Designing a minibinder for an actinomycete oxidase-domain protein

This site poses a problem of mixed chemistry. Aromatic and aliphatic side chains lie among charged groups and exposed backbone, so a binder must cover greasy surface without stranding polar atoms away from water. The target is a pyridoxamine 5'-phosphate oxidase N-terminal domain-containing protein from Actinomycetes, and the binder has 68 residues.

Target sequence: MHETPDELRELQTLLDASLSRSTDHLRSIISSDNTVGAAQLVDILTGMRVLALSTVTASGEPRISAVDGHFLHGKWVFGTARAAAKARHLAARPAASVAHIQGEELGVFTHGTVEILNPLDGPRADDWPELVAHFKTIYGDDAFDWDAEVVYYRLHPHWMTVFAPNSAQSR

Starting binder: MFKELIEIIGPDDLLADVLIFRLLFVHKNSKGMSKEELLEEVRKQAKKFGQDNEEKVKKLFEVLDKRR

The two are predicted to dock like this:
Amino acid sequence: MHETPDELRELQTLLDASLSRSTDHLRSIISSDNTVGAAQLVDILTGMRVLALSTVTASGEPRISAVDGHFLHGKWVFGTARAAAKARHLAARPAASVAHIQGEELGVFTHGTVEILNPLDGPRADDWPELVAHFKTIYGDDAFDWDAEVVYYRLHPHWMTVFAPNSAQSR
Amino acid sequence: MFKELIEIIGPDDLLADVLIFRLLFVHKNSKGMSKEELLEEVRKQAKKFGQDNEEKVKKLFEVLDKRR
């Protein structure tokens, strides 16, 4: 998928705002030489990326699990079995974080709130048909009981930071 | 096919999603593989995630093979 100019501007605003609201220490670490802007970021995140997903249990304990992440229109989209513990956590507490980390060369860190894209007993997200078509190109036409077994989320970010110390080489 | 795969693998919250989606990649690319080639690719993916009990591997293979 190709992000629109408005989506790129929104993503750039998020990246800038996240750094401006950060501690002096984080701003001393993230510089123009070791981060990327929105246009580079969408290129870097093309295709599926495995994410570490953080969710919170009823007792307030964090949990980490892996999901296939798809960075689409400036936001992470991922799915899981409706029966999974992470699905129960997110239904009760939609605050979530994800990270995509490649050794010491790339870190993409996002905090936000999930939206359910395909609820069982309500309307689908407006772009759900587009998302299904996209996922069929990746996973095959016959792969999913799309609404019966798998719940999909879009993570709405309120904070996002990228560490990319060799950004020209990491492209 | 997702339902059948998750029933075999279990809804383990750590890595089950990733293995299932990798098996979907395998299935999409399985046209032209012999049954032996598909079984070995299923075994390889299952081994990465500690799910390579042979009874389980055979069940996963059968789900993918019958849907080719």

Every structure and binding outcome here is a computer prediction rather than a measurement. Each round makes substitutions in the reference, meaning the best binder so far.

1. Binder L15 and F21 sit in helix 2, where L15 grazes target A66 and F21 rests against target D68, Y139 and F144. Should the L15→S/F21→N variant bind worse than the reference? Prediction: No, about the same, and the reference stands. S15 has no steady contact, while N21 gives up target F144 and hydrogen-bonds to D68. A polar gain may offset the lost packing.

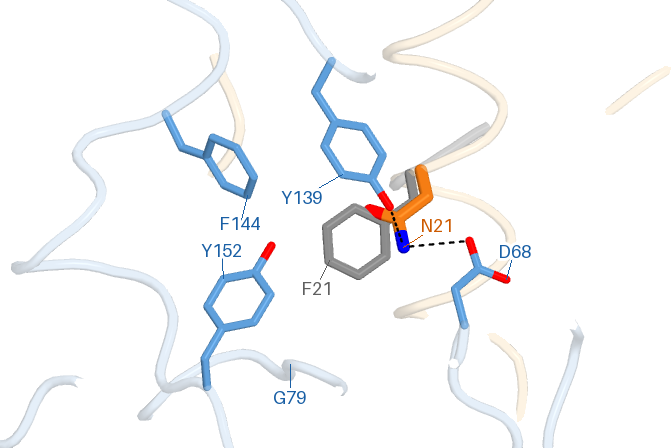
Binder F21→N, with the old side chain gray, the new one orange, and target D68, Y139 and F144 among the blue residues. Each close-up shows one of several predicted models, with close polar atoms joined by dashes; the text counts only contacts that most of the models share.

2. Binder I9, in helix 1, has no steady contact, and F21 meets target D68, Y139 and F144. Would you expect I9→V/F21→R to help engagement? Prediction: Yes, greatly, and both substitutions carry forward. R21 keeps that packing and adds hydrogen bonds to target Y152 and the G79 backbone. Arginine's long stem and polar tip probably suit this mixed pocket, though a contribution from V9, still without steady contact, cannot be excluded.

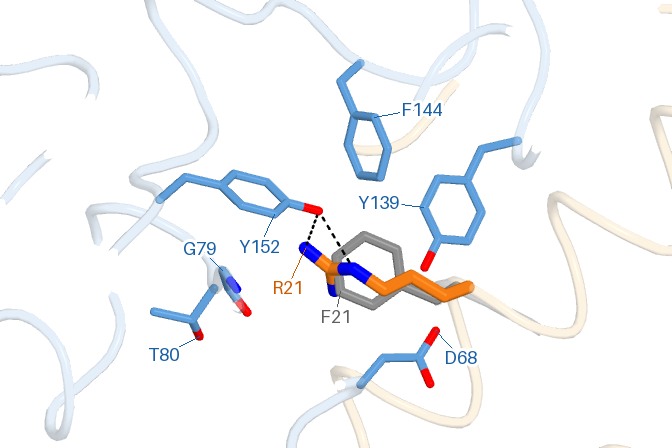
Binder F21→R among target D68, G79, Y139, F144 and Y152.

3. Binder L24, in helix 2, lies against target Y139, A143 and F144. True or false: L24→M would boost affinity. Prediction: False; affinity stays level, and leucine remains. M24 keeps target A143 and F144 but loses Y139, suggesting that either hydrophobic side chain covers enough of this patch.

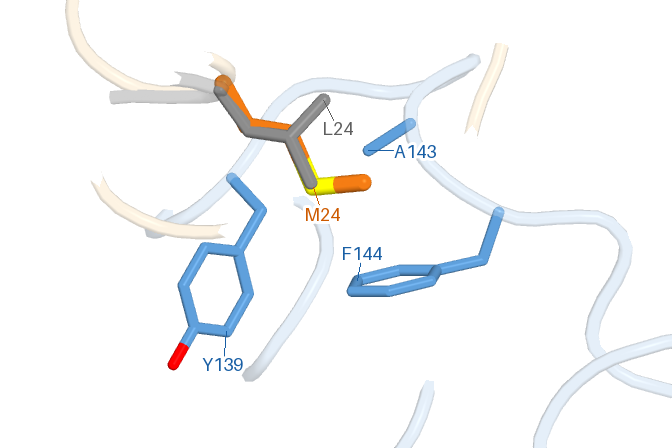
Binder L24→M beside target Y139, A143 and F144.

4. Binder P11, in the loop after helix 1, touches target A84. Should P11→L weaken binding? Prediction: No, it should bind better, and it becomes the reference. L11 reaches target A83 as well as A84, while binder F25 gains packing with target M48 and I138. The longer side chain or a freer loop backbone could be responsible.

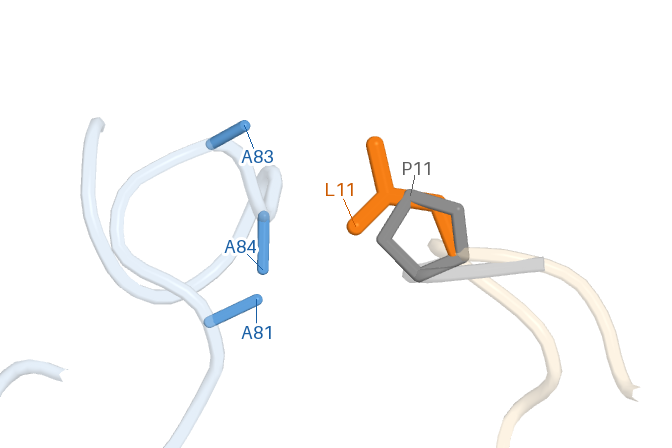
Binder P11→L near target A81, A83 and A84.

5. Binder loop residue L14 makes a backbone-to-backbone hydrogen bond with target A66. Would you expect L14→I to help engagement? Prediction: No, it should hinder it, so leucine stays. I14 keeps the bond and adds contact with target S65, but binder R21 loses its bond to target G79, and binder F25 loses target M48 and I138. Branching near the backbone may shift the following helix.

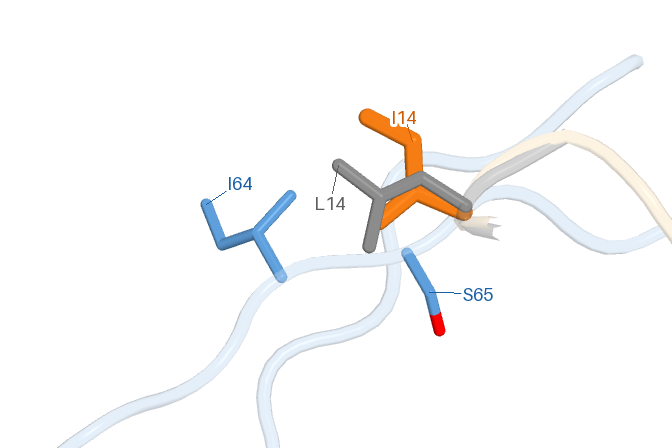
Binder L14→I beside target I64 and S65.

6. In helix 2, binder D17 hydrogen-bonds to target T80 and forms a salt bridge with target K86, while binder R21 bonds to target G79 and Y152. True or false: D17→E/R21→Y would raise affinity. Prediction: False; affinity falls sharply, and the pair is dropped. E17 retains its partners, but Y21 misses target Y152, and binder L14 loses its backbone bond to target A66. The longer acid, the rigid ring or both may disturb the fit.

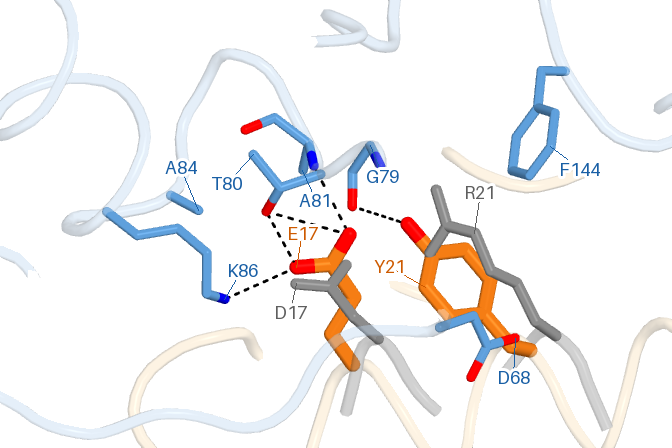
Binder D17→E/R21→Y with target D68, G79, T80, K86 and F144.

7. Binder loop residue D12 has no steady contact in this reference, whereas R21 combines packing with bonds to target G79 and Y152. Should D12→S/R21→M bind worse? Prediction: Yes, far worse, and neither is kept. S12 finds no steady partner, and M21 loses both hydrogen bonds along with target F144. Methionine's lack of a hydrogen-bond donor is the likelier cause, although the substitutions are not tested separately.

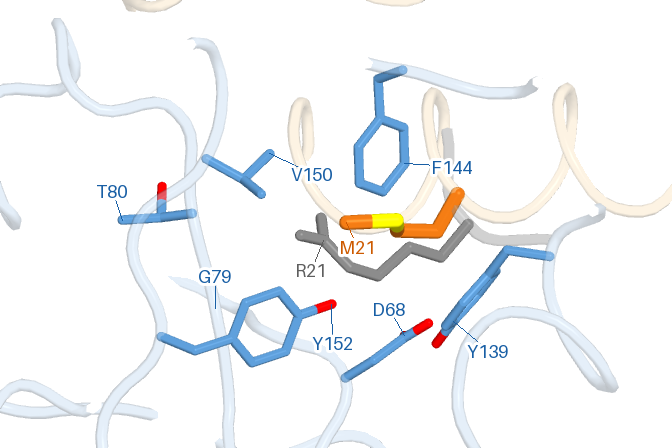
Binder R21→M among target D68, G79, Y139, F144 and Y152.

8. Binder D17 engages target T80 and K86. Would you expect D17→V to improve engagement? Prediction: No, it should hinder it severely, and aspartate stays. The variant cannot be placed reliably on the target, so there are no new contacts to read. Valine can supply neither the side-chain hydrogen bond nor the salt bridge, which plausibly anchor the helix.

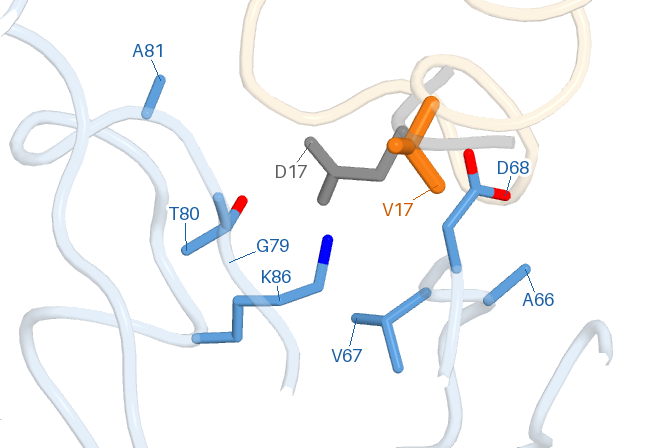
Binder D17→V near target A66, T80, A81 and K86.

9. Binder F25, in helix 2, contacts target M48 and I138, while binder K59, in helix 4, has no steady partner. True or false: F25→I/K59→E would boost affinity. Prediction: True, affinity goes up, and both join the reference. I25 adds target Y139, binder K28 regains a bond to the target T137 backbone, and E59 makes no steady contact. Isoleucine may fit more snugly, but the charge reversal could also contribute.

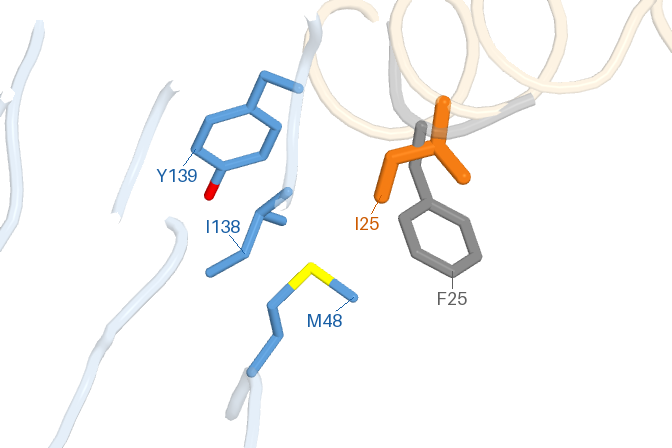
Binder F25→I against target M48, I138 and Y139.

10. Binder K3, in helix 1, only brushes target E149. Should K3→R bind worse than the reference? Prediction: No, about the same, and lysine is retained. R3 packs against target E149 and forms a salt bridge with it. The cost of taking both charges from water may cancel the gain.

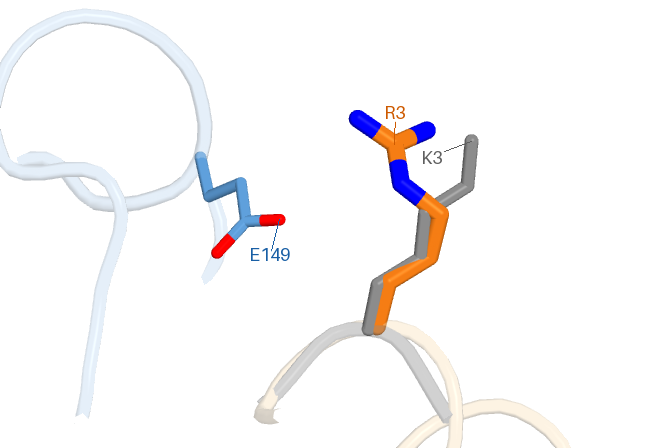
Binder K3→R beside target E149.

11. Binder L15 grazes target A66, and binder L24 covers target A143 and F144. Would you expect L15→F/L24→F to help? Prediction: No, engagement seems unaffected, and the reference holds. F15 settles against target A66 and F24 adds target Y139, but binder F2 loses its backbone bond to target A143, and binder K28 loses target I138. The gains and losses may balance.

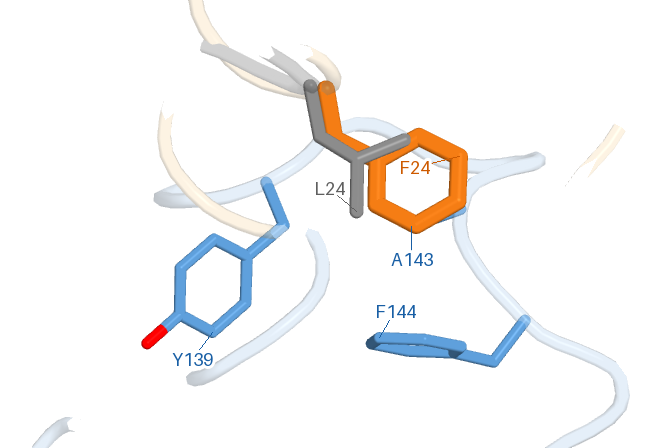
Binder L24→F with target Y139, A143 and F144.

12. Binder R22, in helix 2, leans on target M48 and forms a salt bridge with target D68. True or false: R22→M would increase affinity. Prediction: False; affinity goes down, so arginine stays. M22 only skims target M48 and has no charge to pair with D68, which probably explains the decline.

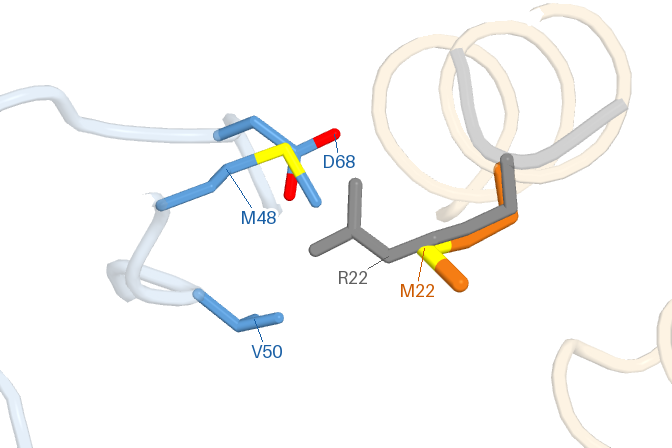
Binder R22→M near target M48, V50 and D68.

13. Binder F2, in helix 1, nestles among target A81, F144, E149 and V150 and shares a backbone bond with A143. Binder I25 covers target M48, I138 and Y139. Should F2→Y/I25→P bind worse? Prediction: Yes, worse than the reference, and both are discarded. Y2 keeps the packing but loses the bond, while P25 scarcely reaches its neighbours. Proline may distort helix 2, though the two effects cannot be separated.

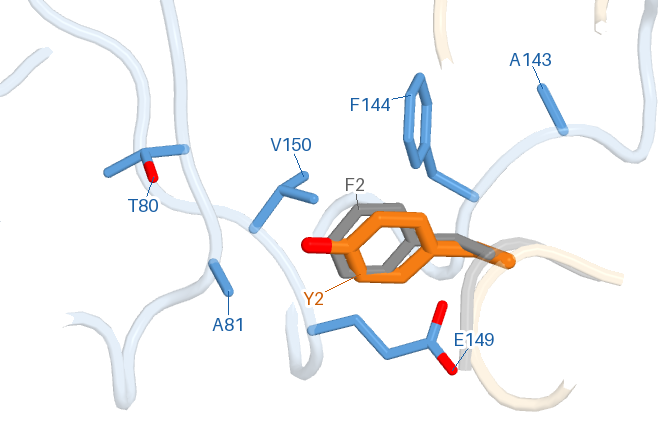
Binder F2→Y among target A81, A143, F144, E149 and V150.

14. Binder L15 makes only glancing contact with target A66. Would you expect L15→Q to aid engagement? Prediction: No, it seems unchanged, and leucine remains. Q15 is just as marginal, which may explain this position's tolerance. Binder D12 and R21 lose their bonds to the target backbone at A85 and G79 without evident cost, so neither bond looks indispensable.

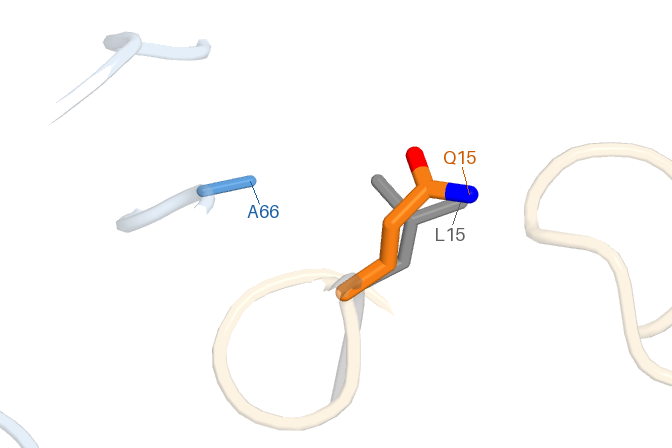
Binder L15→Q beside target A66.

15. Binder R21 lies against target D68, Y139 and F144 and bonds to G79 and Y152. True or false: R21→Y alone would boost affinity. Prediction: False; affinity drops, and arginine is kept. Y21 preserves the packing and the bond to target Y152, but not that to G79. Tyrosine makes just one of these bonds in either variant and lacks arginine's positive charge near target D68, both plausible handicaps. The larger fall in round 6, on an earlier reference, suggests that D17→E carries its own cost.

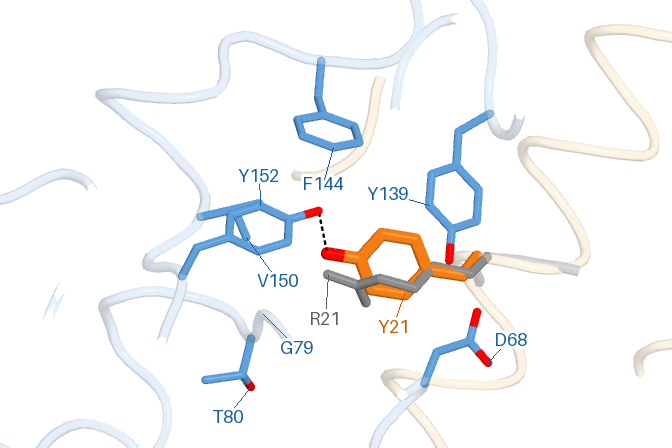
Binder R21→Y among target D68, G79, Y139, F144 and Y152.

16. Binder K3 brushes target E149, and binder V18, in helix 2, sits on target strand residues V50, A66 and V67. Should K3→R/V18→I bind worse? Prediction: Yes, far worse, and the reference stands. R3 hardly reaches target E149, I18 loses target V50, and binder D17 parts from target T80. Since K3→R alone is neutral, isoleucine is the likely cause, its extra carbon perhaps crowding a tight spot.

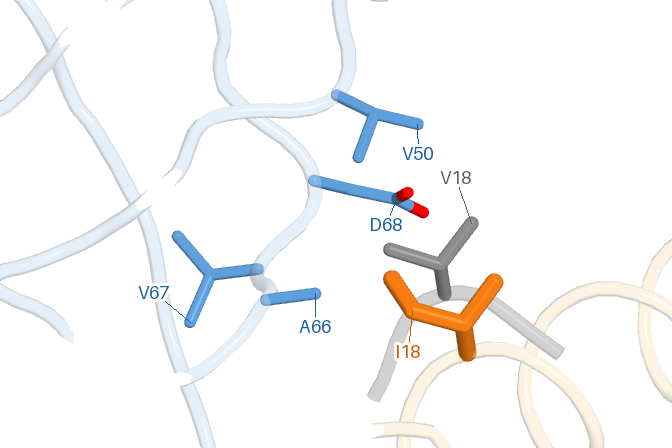
Binder V18→I against target V50, A66, V67 and D68.

17. Binder M1, at the chain's start, grazes target D142 and A143, while binder V18 contacts target V50, A66 and V67. Would you expect M1→L/V18→Y to help engagement? Prediction: No, it should hinder it greatly, and neither is adopted. L1 gains backbone bonds to target D142 and A143, but Y18 retains only target V50. Binder L14 and D17 lose their bonds to target A66 and T80, suggesting that the bulky ring pushes this region away.

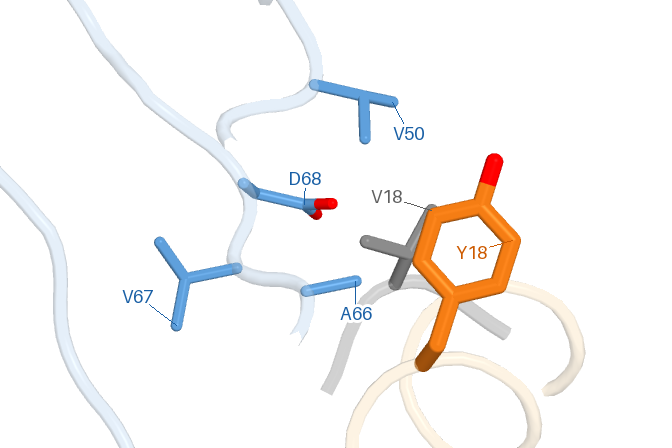
Binder V18→Y with target V50, A66, V67 and D68.

The best design comes from round 9. It carries I9→V/P11→L/F21→R/F25→I/K59→E, has a confidently modelled interface, and is predicted to bind far better than the start.

Final binder: MFKELIEIVGLDDLLADVLIRRLLIVHKNSKGMSKEELLEEVRKQAKKFGQDNEEKVKELFEVLDKRR

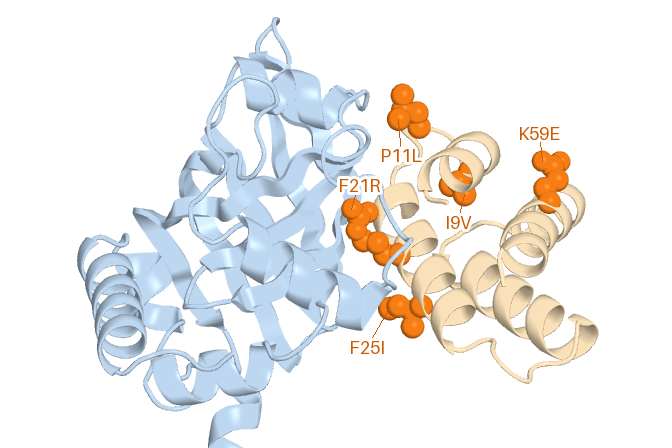
The final complex, with the target pale blue, the binder pale orange and side chains that differ from the start as orange spheres.

The predictions favor an interface built around binder helix 2. Its polar core is aspartate at 17 for target T80 and K86, arginine at 21 for the pocket around target D68, G79 and Y152, and arginine at 22 to pair with D68. Its hydrophobic fit comes from a compact valine at 18, a nonpolar side chain at 24 and probably isoleucine at 25, with K28 reaching the target T137 backbone. Outside that helix, the predictions favor leucine at binder positions 11 and 14, and the best design keeps F2 against target F144 and V150.

Binder positions 3, 15 and 24 appear to tolerate the alternatives tried, and extra contacts there bring no predicted gain. The changes to avoid are replacing D17, R21 or R22, enlarging V18, putting isoleucine at 14 and, less certainly, placing proline in helix 2.